Recognition of YxjI by a helical minibinder

A methionine on a strand of the target protein YxjI lies at the heart of this binding site, within reach of all three interface helices of a 68-residue minibinder. It belongs to a hydrophobic patch of sheet bordered by arginine-bearing loops.

Target sequence: MRQLYARRRQFSLQGTTVVKDSNNNVIYTLMGAWGSRQGVLSLYHIDGRLAAEIKQRSLGVFPKFELYQGNRQIGSLRRHYGVGRDMIFVKQLNWLVIGNLMTFNYRVFHGRELIMQIAEVTGTSGTDLEFTITHEEDEPFCLCIAAILDYWAHSGKRQTKSIKSHHWRASFN

Starting binder: MTIEELFQEFVKVLMKKAGASLDDFDSPKNPKLLSLVEAIQELFQQFDFDDEANLEAIEKYLKQLRKQ

Predicted complex (target, then binder):
Amino acid sequence: MRQLYARRRQFSLQGTTVVKDSNNNVIYTLMGAWGSRQGVLSLYHIDGRLAAEIKQRSLGVFPKFELYQGNRQIGSLRRHYGVGRDMIFVKQLNWLVIGNLMTFNYRVFHGRELIMQIAEVTGTSGTDLEFTITHEEDEPFCLCIAAILDYWAHSGKRQTKSIKSHHWRASFN
Amino acid sequence: MTIEELFQEFVKVLMKKAGASLDDFDSPKNPKLLSLVEAIQELFQQFDFDDEANLEAIEKYLKQLRKQ
Repeated sequence: MRQLYARRRQFSLQGTTVVKDSNNNVIYTLMGAWGSRQGVLSLYHIDGRLAAEIKQRSLGVFPKFELYQGNRQIGSLRRHYGVGRDMIFVKQLNWLVIGNLMTFNYRVFHGRELIMQIAEVTGTSGTDLEFTITHEEDEPFCLCIAAILDYWAHSGKRQTKSIKSHHWRASFN
Repeated sequence: MTIEELFQEFVKVLMKKAGASLDDFDSPKNPKLLSLVEAIQELFQQFDFDDEANLEAIEKYLKQLRKQ
């Protein structure tokens, strides 16, 4: 079990995001872009080895994503809303993700075992995400899930802002 | 009903059977939460909630669950 950290606003944005341990060592980097049916993000170990990939498979506010280890699909996710909480089943891994996009507080379960806890933590330099991960071998998939959740949280805000503040006369313009 | 609405109804039934409320989600070691988590995982393993072809089978199972 260890804790990993990423900046809240940088974790799922286009470009490069770093994931650090509690000693400020970079452990992973996340690279690529979302927002299309061809969207791909790649998670690398610091030594440059590919750890996992995320592929976007649908459009909309809460698109479907697939998880890969090399060329092998190891899971897929789609958002479901339960009662007062998000509930996401990661197919193939058989993990259940429960939490809230507004507070960005999530838990991942396999059976009765807690696999990961995600929470926002406030430091002197801004808001970080803290990932508490039970098994180090699960870290690549846990971080991919966290990136998907962060993307859905941002897409929800962008979609809401676009609808509320946008009187598109598109025109086609 | 949509598949998402059916899923929400399942969660309501499972919470009622576990005696669970939303506050029970705040502690990861809460026995009510862990029992609910296992039940929801089993539901997802039995049905593909991403596939509309399962709609009738899901509705039938919900009716059975409500009778218990």

All structures and binding outcomes here are computed, reflecting the quality of a predicted interface, and none has been tested by experiment.

In the starting model, binder F7, V11, F25 and I40 surround that methionine, target M87. Binder helix 3 continues across target F89, L96 and F109, while acidic binder residues pair with target R85, K91 and R112. Each variant is built from the best design so far, the incumbent, and compared with it. All swaps are in the binder, and target residues are always identified as such.

Variant 1. With P28A+F44L+Q45M, the predicted complex seems far more loosely bound. In the incumbent, P28 rests against target R107, F44 lies among target H80, F89 and L96, and Q45 only grazes the surface. The variant cannot be placed reliably, so its own contacts are unknown. Shrinking the proline and the phenylalanine may remove useful packing. The starting design stays.

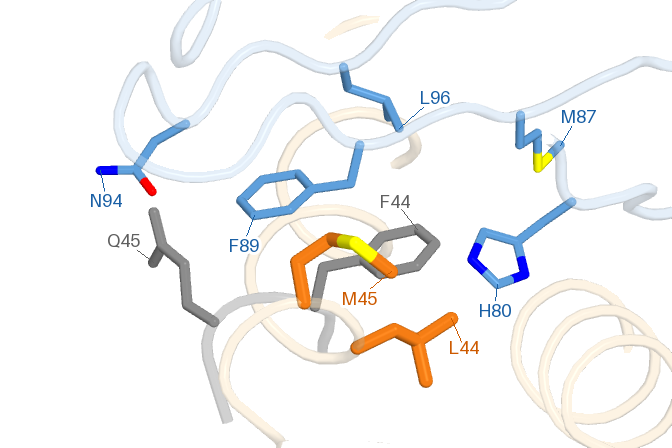
F44L and Q45M overlaid on the earlier pose near target H80, F89 and L96, with old side chains gray, new ones orange and target residues blue. Throughout, dashed lines are the polar contacts of just the one model drawn; the text goes by what most predictions agree on, which may be fewer bonds.

Variant 2. The predicted consequence of L22D+Q41I+Q45M is greatly weakened binding. L22 normally lies against target G84, and Q41 hydrogen-bonds to the backbone of target F109 and G111. Aspartate brings charge to a nonpolar contact, and an isoleucine side chain cannot form hydrogen bonds. No dependable arrangement emerges to show whether either matters, and the swaps are dropped.

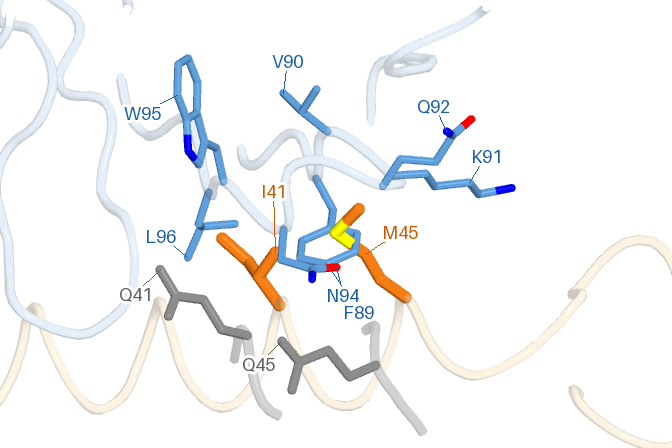
Q45M and Q41I overlaid on the earlier pose near target F89, N94 and L96.

Variant 3. A18L+S35D+Q41I is expected to improve binding. On helix 3, S35 scarcely reaches target R112, whereas D35 forms a salt bridge with it. I41 gives up the glutamine's hydrogen bonds but stays against target L96 and G111, where a hydrophobic side chain plausibly suits the leucine. Position 18 makes no lasting contact before or after. The charge pair and the nonpolar packing may both help, though neither is tested alone. All three swaps enter the incumbent.

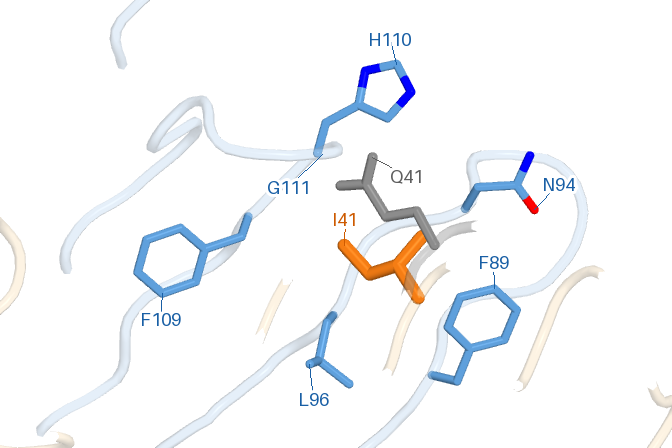
Q41I beside target L96, F109 and G111.

Variant 4. The L22P+E38M+F49R variant should, by prediction, bind far less tightly than the incumbent. Proline may distort helix 2 where L22 meets target G84, and methionine cannot keep the salt bridge from E38 to target R112. F49, in a loop, has no regular partner on the target. The model finds no convincing fit, and the incumbent stands.

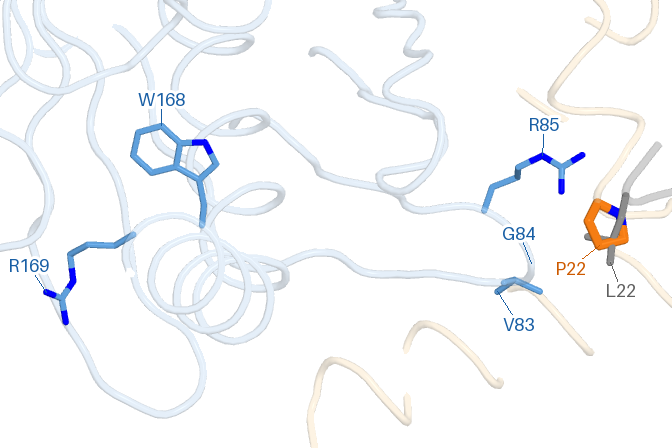
L22P beside target V83, G84 and R85.

Variant 5. With F25R+L34F+F49W, the modelled complex seems much looser, and its geometry is uncertain. F25 on helix 2 covers target R85 and M87, so an arginine there would bring like charges together at the edge of the hydrophobic patch. L34 fits against target F109 and R112, where a phenyl ring may be too bulky. None of the swaps is kept.

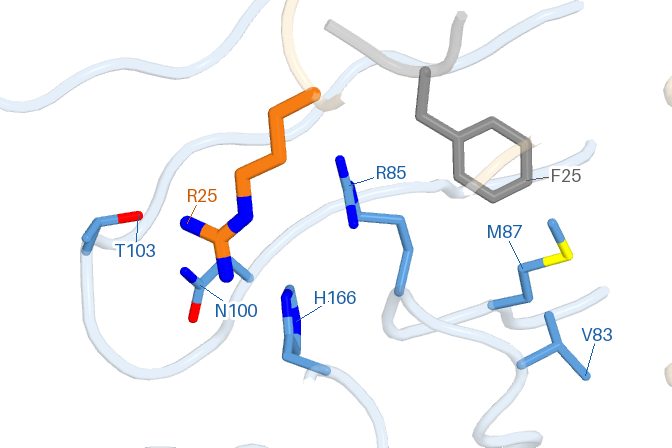
F25R overlaid on the earlier pose near target V83, R85 and M87.

Variant 6. The computed consequence of K12L+P31D+L34E is sharply weakened binding, with no trustworthy placement. In the incumbent, K12 has no steady partner and P31 only brushes target R112. Extra acids might seem suited to that arginine, but L34 also lies against the ring of target F109, and burying a carboxylate there is probably costly. The incumbent is unchanged.

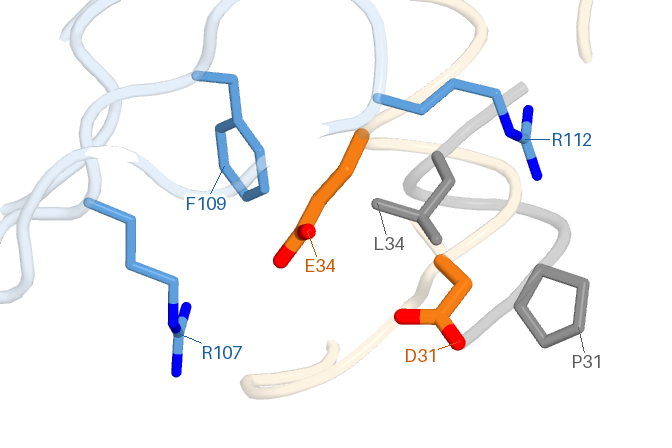
L34E and P31D overlaid on the earlier pose near target R107, F109 and R112.

Variant 7. M15F+L22M+V37Y is expected to weaken binding. The binder takes up a different position: residue 22 moves from target G84 to target R112, and residue 37 leaves target L96 and F109 for target F89. Position 15 has no stable contact in either model. Tyrosine may be too large for the space that valine fills, although the other swaps could contribute. The variant is set aside.

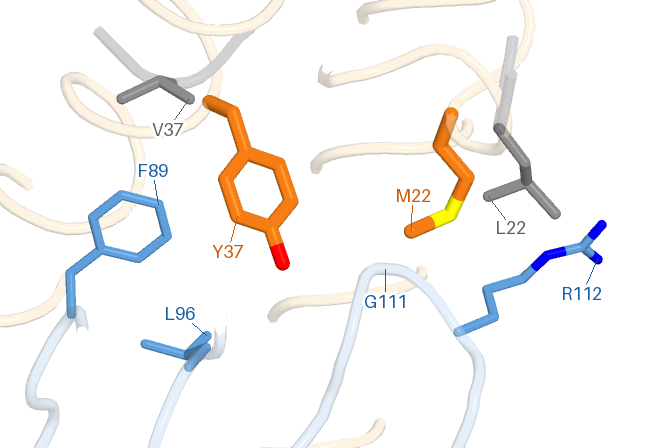
V37Y and L22M near target F89, L96 and R112, with the old binder overlaid on the new pose.

Variant 8. The P28A+I40T+F49M variant is predicted to hold the target far less tightly than the incumbent does. I40 sits over target M87 and L96, where the smaller, more polar threonine is probably a poor match. Alanine also removes the proline ring that meets target R107. No clear binding mode is available to separate these effects, and nothing carries forward.

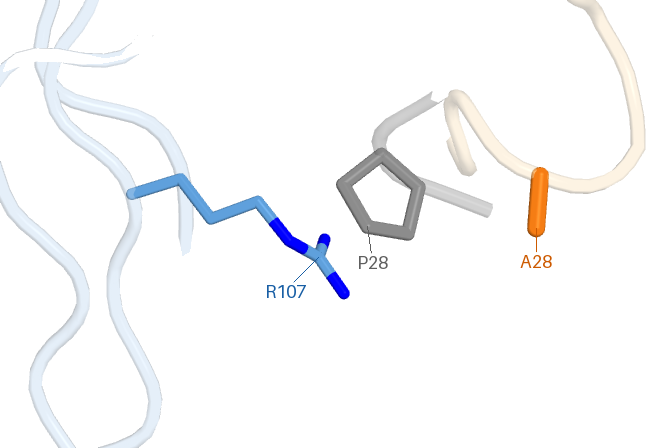
P28A overlaid on the earlier pose beside target R107.

Variant 9. With F7Y+D26G+Q45M, the computed complex seems far more loosely bound and lacks a settled orientation. F7 on helix 1 nestles against target Y81 and M87, where an added hydroxyl may find no partner. D26 has only a glancing contact with target R107, but glycine could loosen helix 2. Q45 lies against target N94. The incumbent remains.

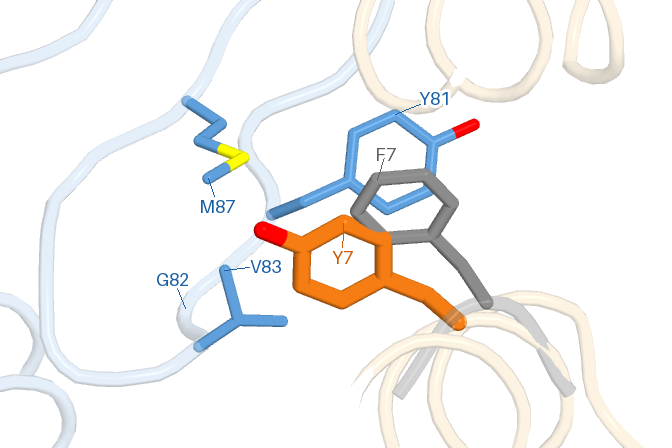
F7Y overlaid on the earlier pose near target Y81, G82 and M87.

Variant 10. The expected consequence of I3L+E4Y+Q8L is greatly weakened binding. In the incumbent, I3 makes no consistent contact, while E4 and Q8 merely skim the target loop around H80 to V83. The variant gives no reliable structure of the complex, and such light contacts do not explain so large a loss. The swaps are discarded.

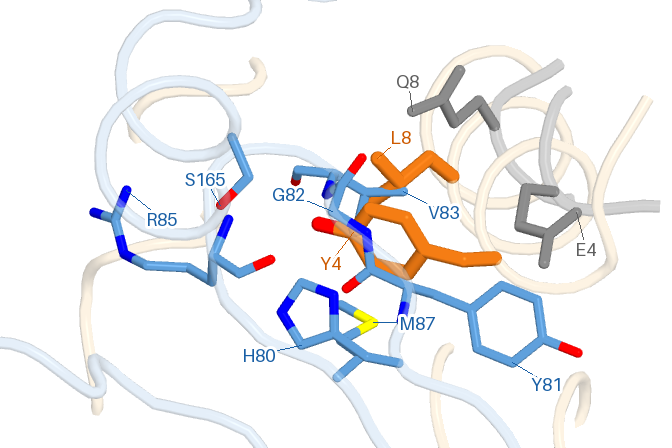
E4Y and Q8L overlaid on the earlier pose near target H80, Y81, G82 and V83.

Variant 11. F25Y+P31F+I40V is expected to weaken binding severely. F25 and I40 both touch target M87, and one gains a hydroxyl while the other loses a carbon. P31, at the fringe of target R112, becomes much bulkier. The packing around the methionine may be sensitive even to conservative swaps, but without a credible placement that remains an inference. The incumbent holds.

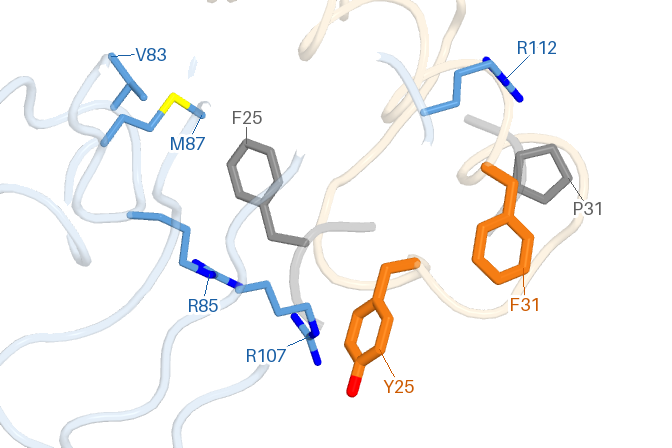
F25Y and P31F overlaid on the earlier pose near target R85, M87 and R112.

Variant 12. The D26W+D35E+I41L variant should, in the model, bind far less tightly than the incumbent. The binder shifts, with W26 lying on target L96 and L41 meeting target F89 and L96. E35 keeps the charge but loses the salt bridge to target R112. Elsewhere, L22 leaves target G84, and F25 loses both target M87 and its backbone hydrogen bond to target R107. The tryptophan may draw helix 2 out of register. These swaps are rejected.

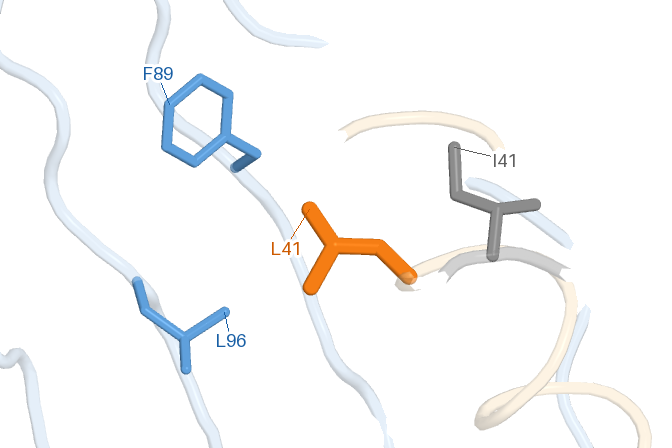
I41L near target F89 and L96, with the old binder overlaid on the new pose.

Variant 13. With S27D+Q45M+F49M, the predicted complex seems more tightly bound. Two loop positions that lacked steady partners now make faint contact, D27 with target R107 and M49 with target H80. M45 lies against target N94, as the glutamine did. An acid near the arginine may add attraction, but these small changes do not fully explain the gain. All three swaps join the incumbent, which suggests that earlier losses involving Q45M or F49M owe more to their companion swaps.

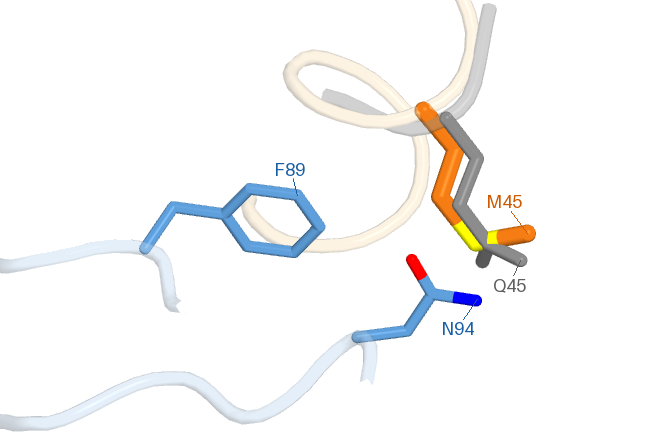
Q45M beside target F89 and N94.

Variant 14. The predicted consequence of D27N+D35N+F44Y is much weaker binding, with no well-defined complex. The amides remove negative charge near target R107 and at the salt bridge with target R112. Tyrosine adds a hydroxyl where F44 meets target H80 and F89. Either the lost charge or the more polar ring could be responsible, and the variant is not retained.

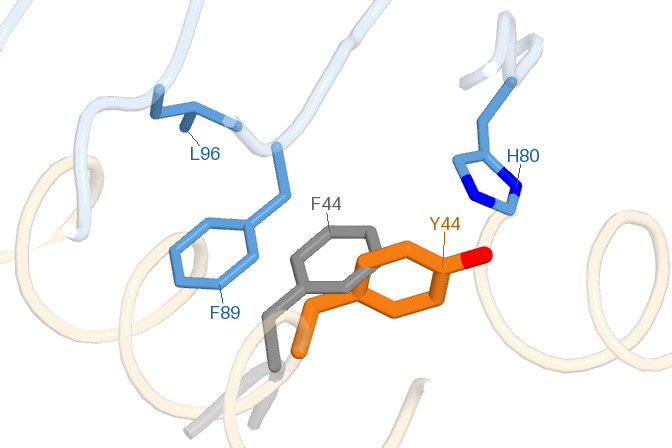
F44Y overlaid on the earlier pose near target H80, F89 and L96.

Variant 15. L22F+D26W+L34V is expected to weaken binding greatly. L22 fits against target G84 and R85, D26 makes a backbone hydrogen bond with target R107, and L34 covers target F109 and R112. The aromatic rings may crowd helix 2, while valine may fall short of the leucine's partners. The variant's position is too uncertain to tell, and the incumbent stays.

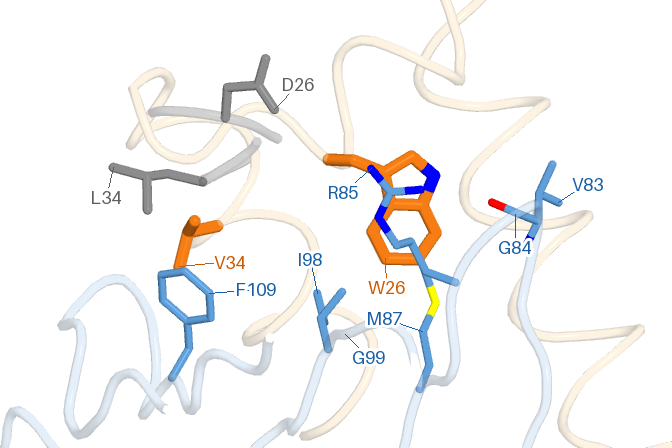
D26W and L34V overlaid on the earlier pose near target R85, M87, I98 and F109.

Variant 16. The M1P+L22D+P28A variant is predicted to bind far less tightly than the incumbent and cannot be positioned with confidence. M1 has no lasting contact, so the likelier causes are the loss of L22 against target G84 and R85, and of P28 against target R107 and L114. None of the three is adopted.

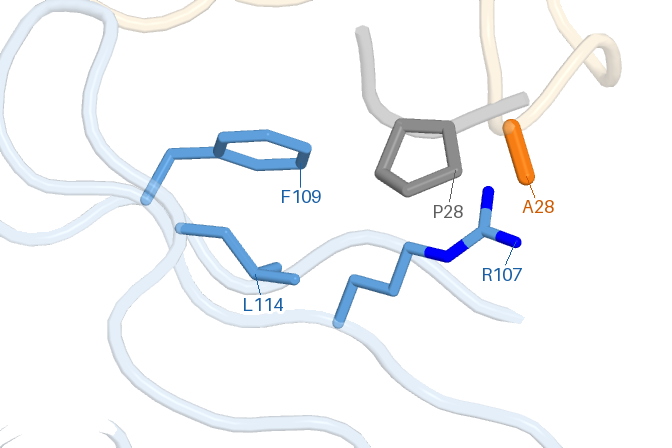
P28A overlaid on the earlier pose near target R107, F109 and L114.

Variant 17. With K12R+L22D+P28A, the modelled complex again seems far more loosely bound, with no dependable geometry. K12 leans on target V83, and arginine preserves its charge and long chain. The shared result with variant 16 points to L22D+P28A, which strips nonpolar surface from helix 2 and the following loop, though it does not distinguish between the two swaps.

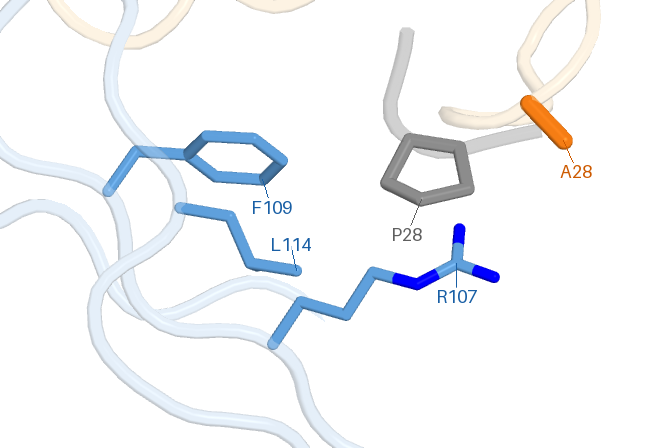
P28A superimposed on the earlier pose beside target R107, F109 and L114.

The best design overall is variant 13, which carries A18L+S27D+S35D+Q41I+Q45M+F49M relative to the start. Its interface is modelled with confidence, and it is predicted to bind better than the starting design.

Final binder: MTIEELFQEFVKVLMKKLGASLDDFDDPKNPKLLDLVEAIIELFMQFDMDDEANLEAIEKYLKQLRKQ

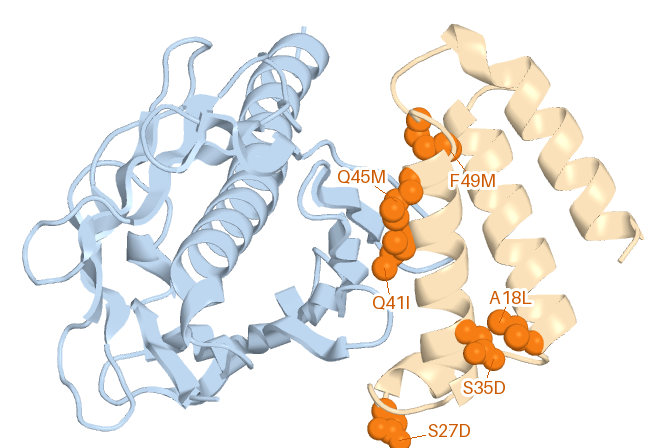
The whole final complex, with the target pale blue, the binder pale orange and side chains that differ from the start as orange spheres.

The predictions favor a closely fitted hydrophobic center. Binder F7, V11, F25 and I40 enclose target M87, while L34, V37, I41 and F44 extend the cover across target F109, L96 and F89. At the margins, L22 meets target G84 and R85, P28 meets target R107 and L114, and M45 meets target N94. Around this center they favor acids facing basic residues: D35 and E38 at target R112, D48 at target K91, and D50 at target R78 and K91. Polar E4 and Q8 supply hydrogen bonds to the target loop at H80 and Y81.

Because the swaps come in groups, the cautions for single positions are inferences. The predictions disfavor charge at binder positions 22, 25 and 34, smaller side chains at 28 and 40, tyrosine in place of F7, F25 or F44, large rings at 26 and 37, and removal of the acids facing target R112. This target appears to want nonpolar side chains of matching size over its sheet, with negative charge placed around the rim.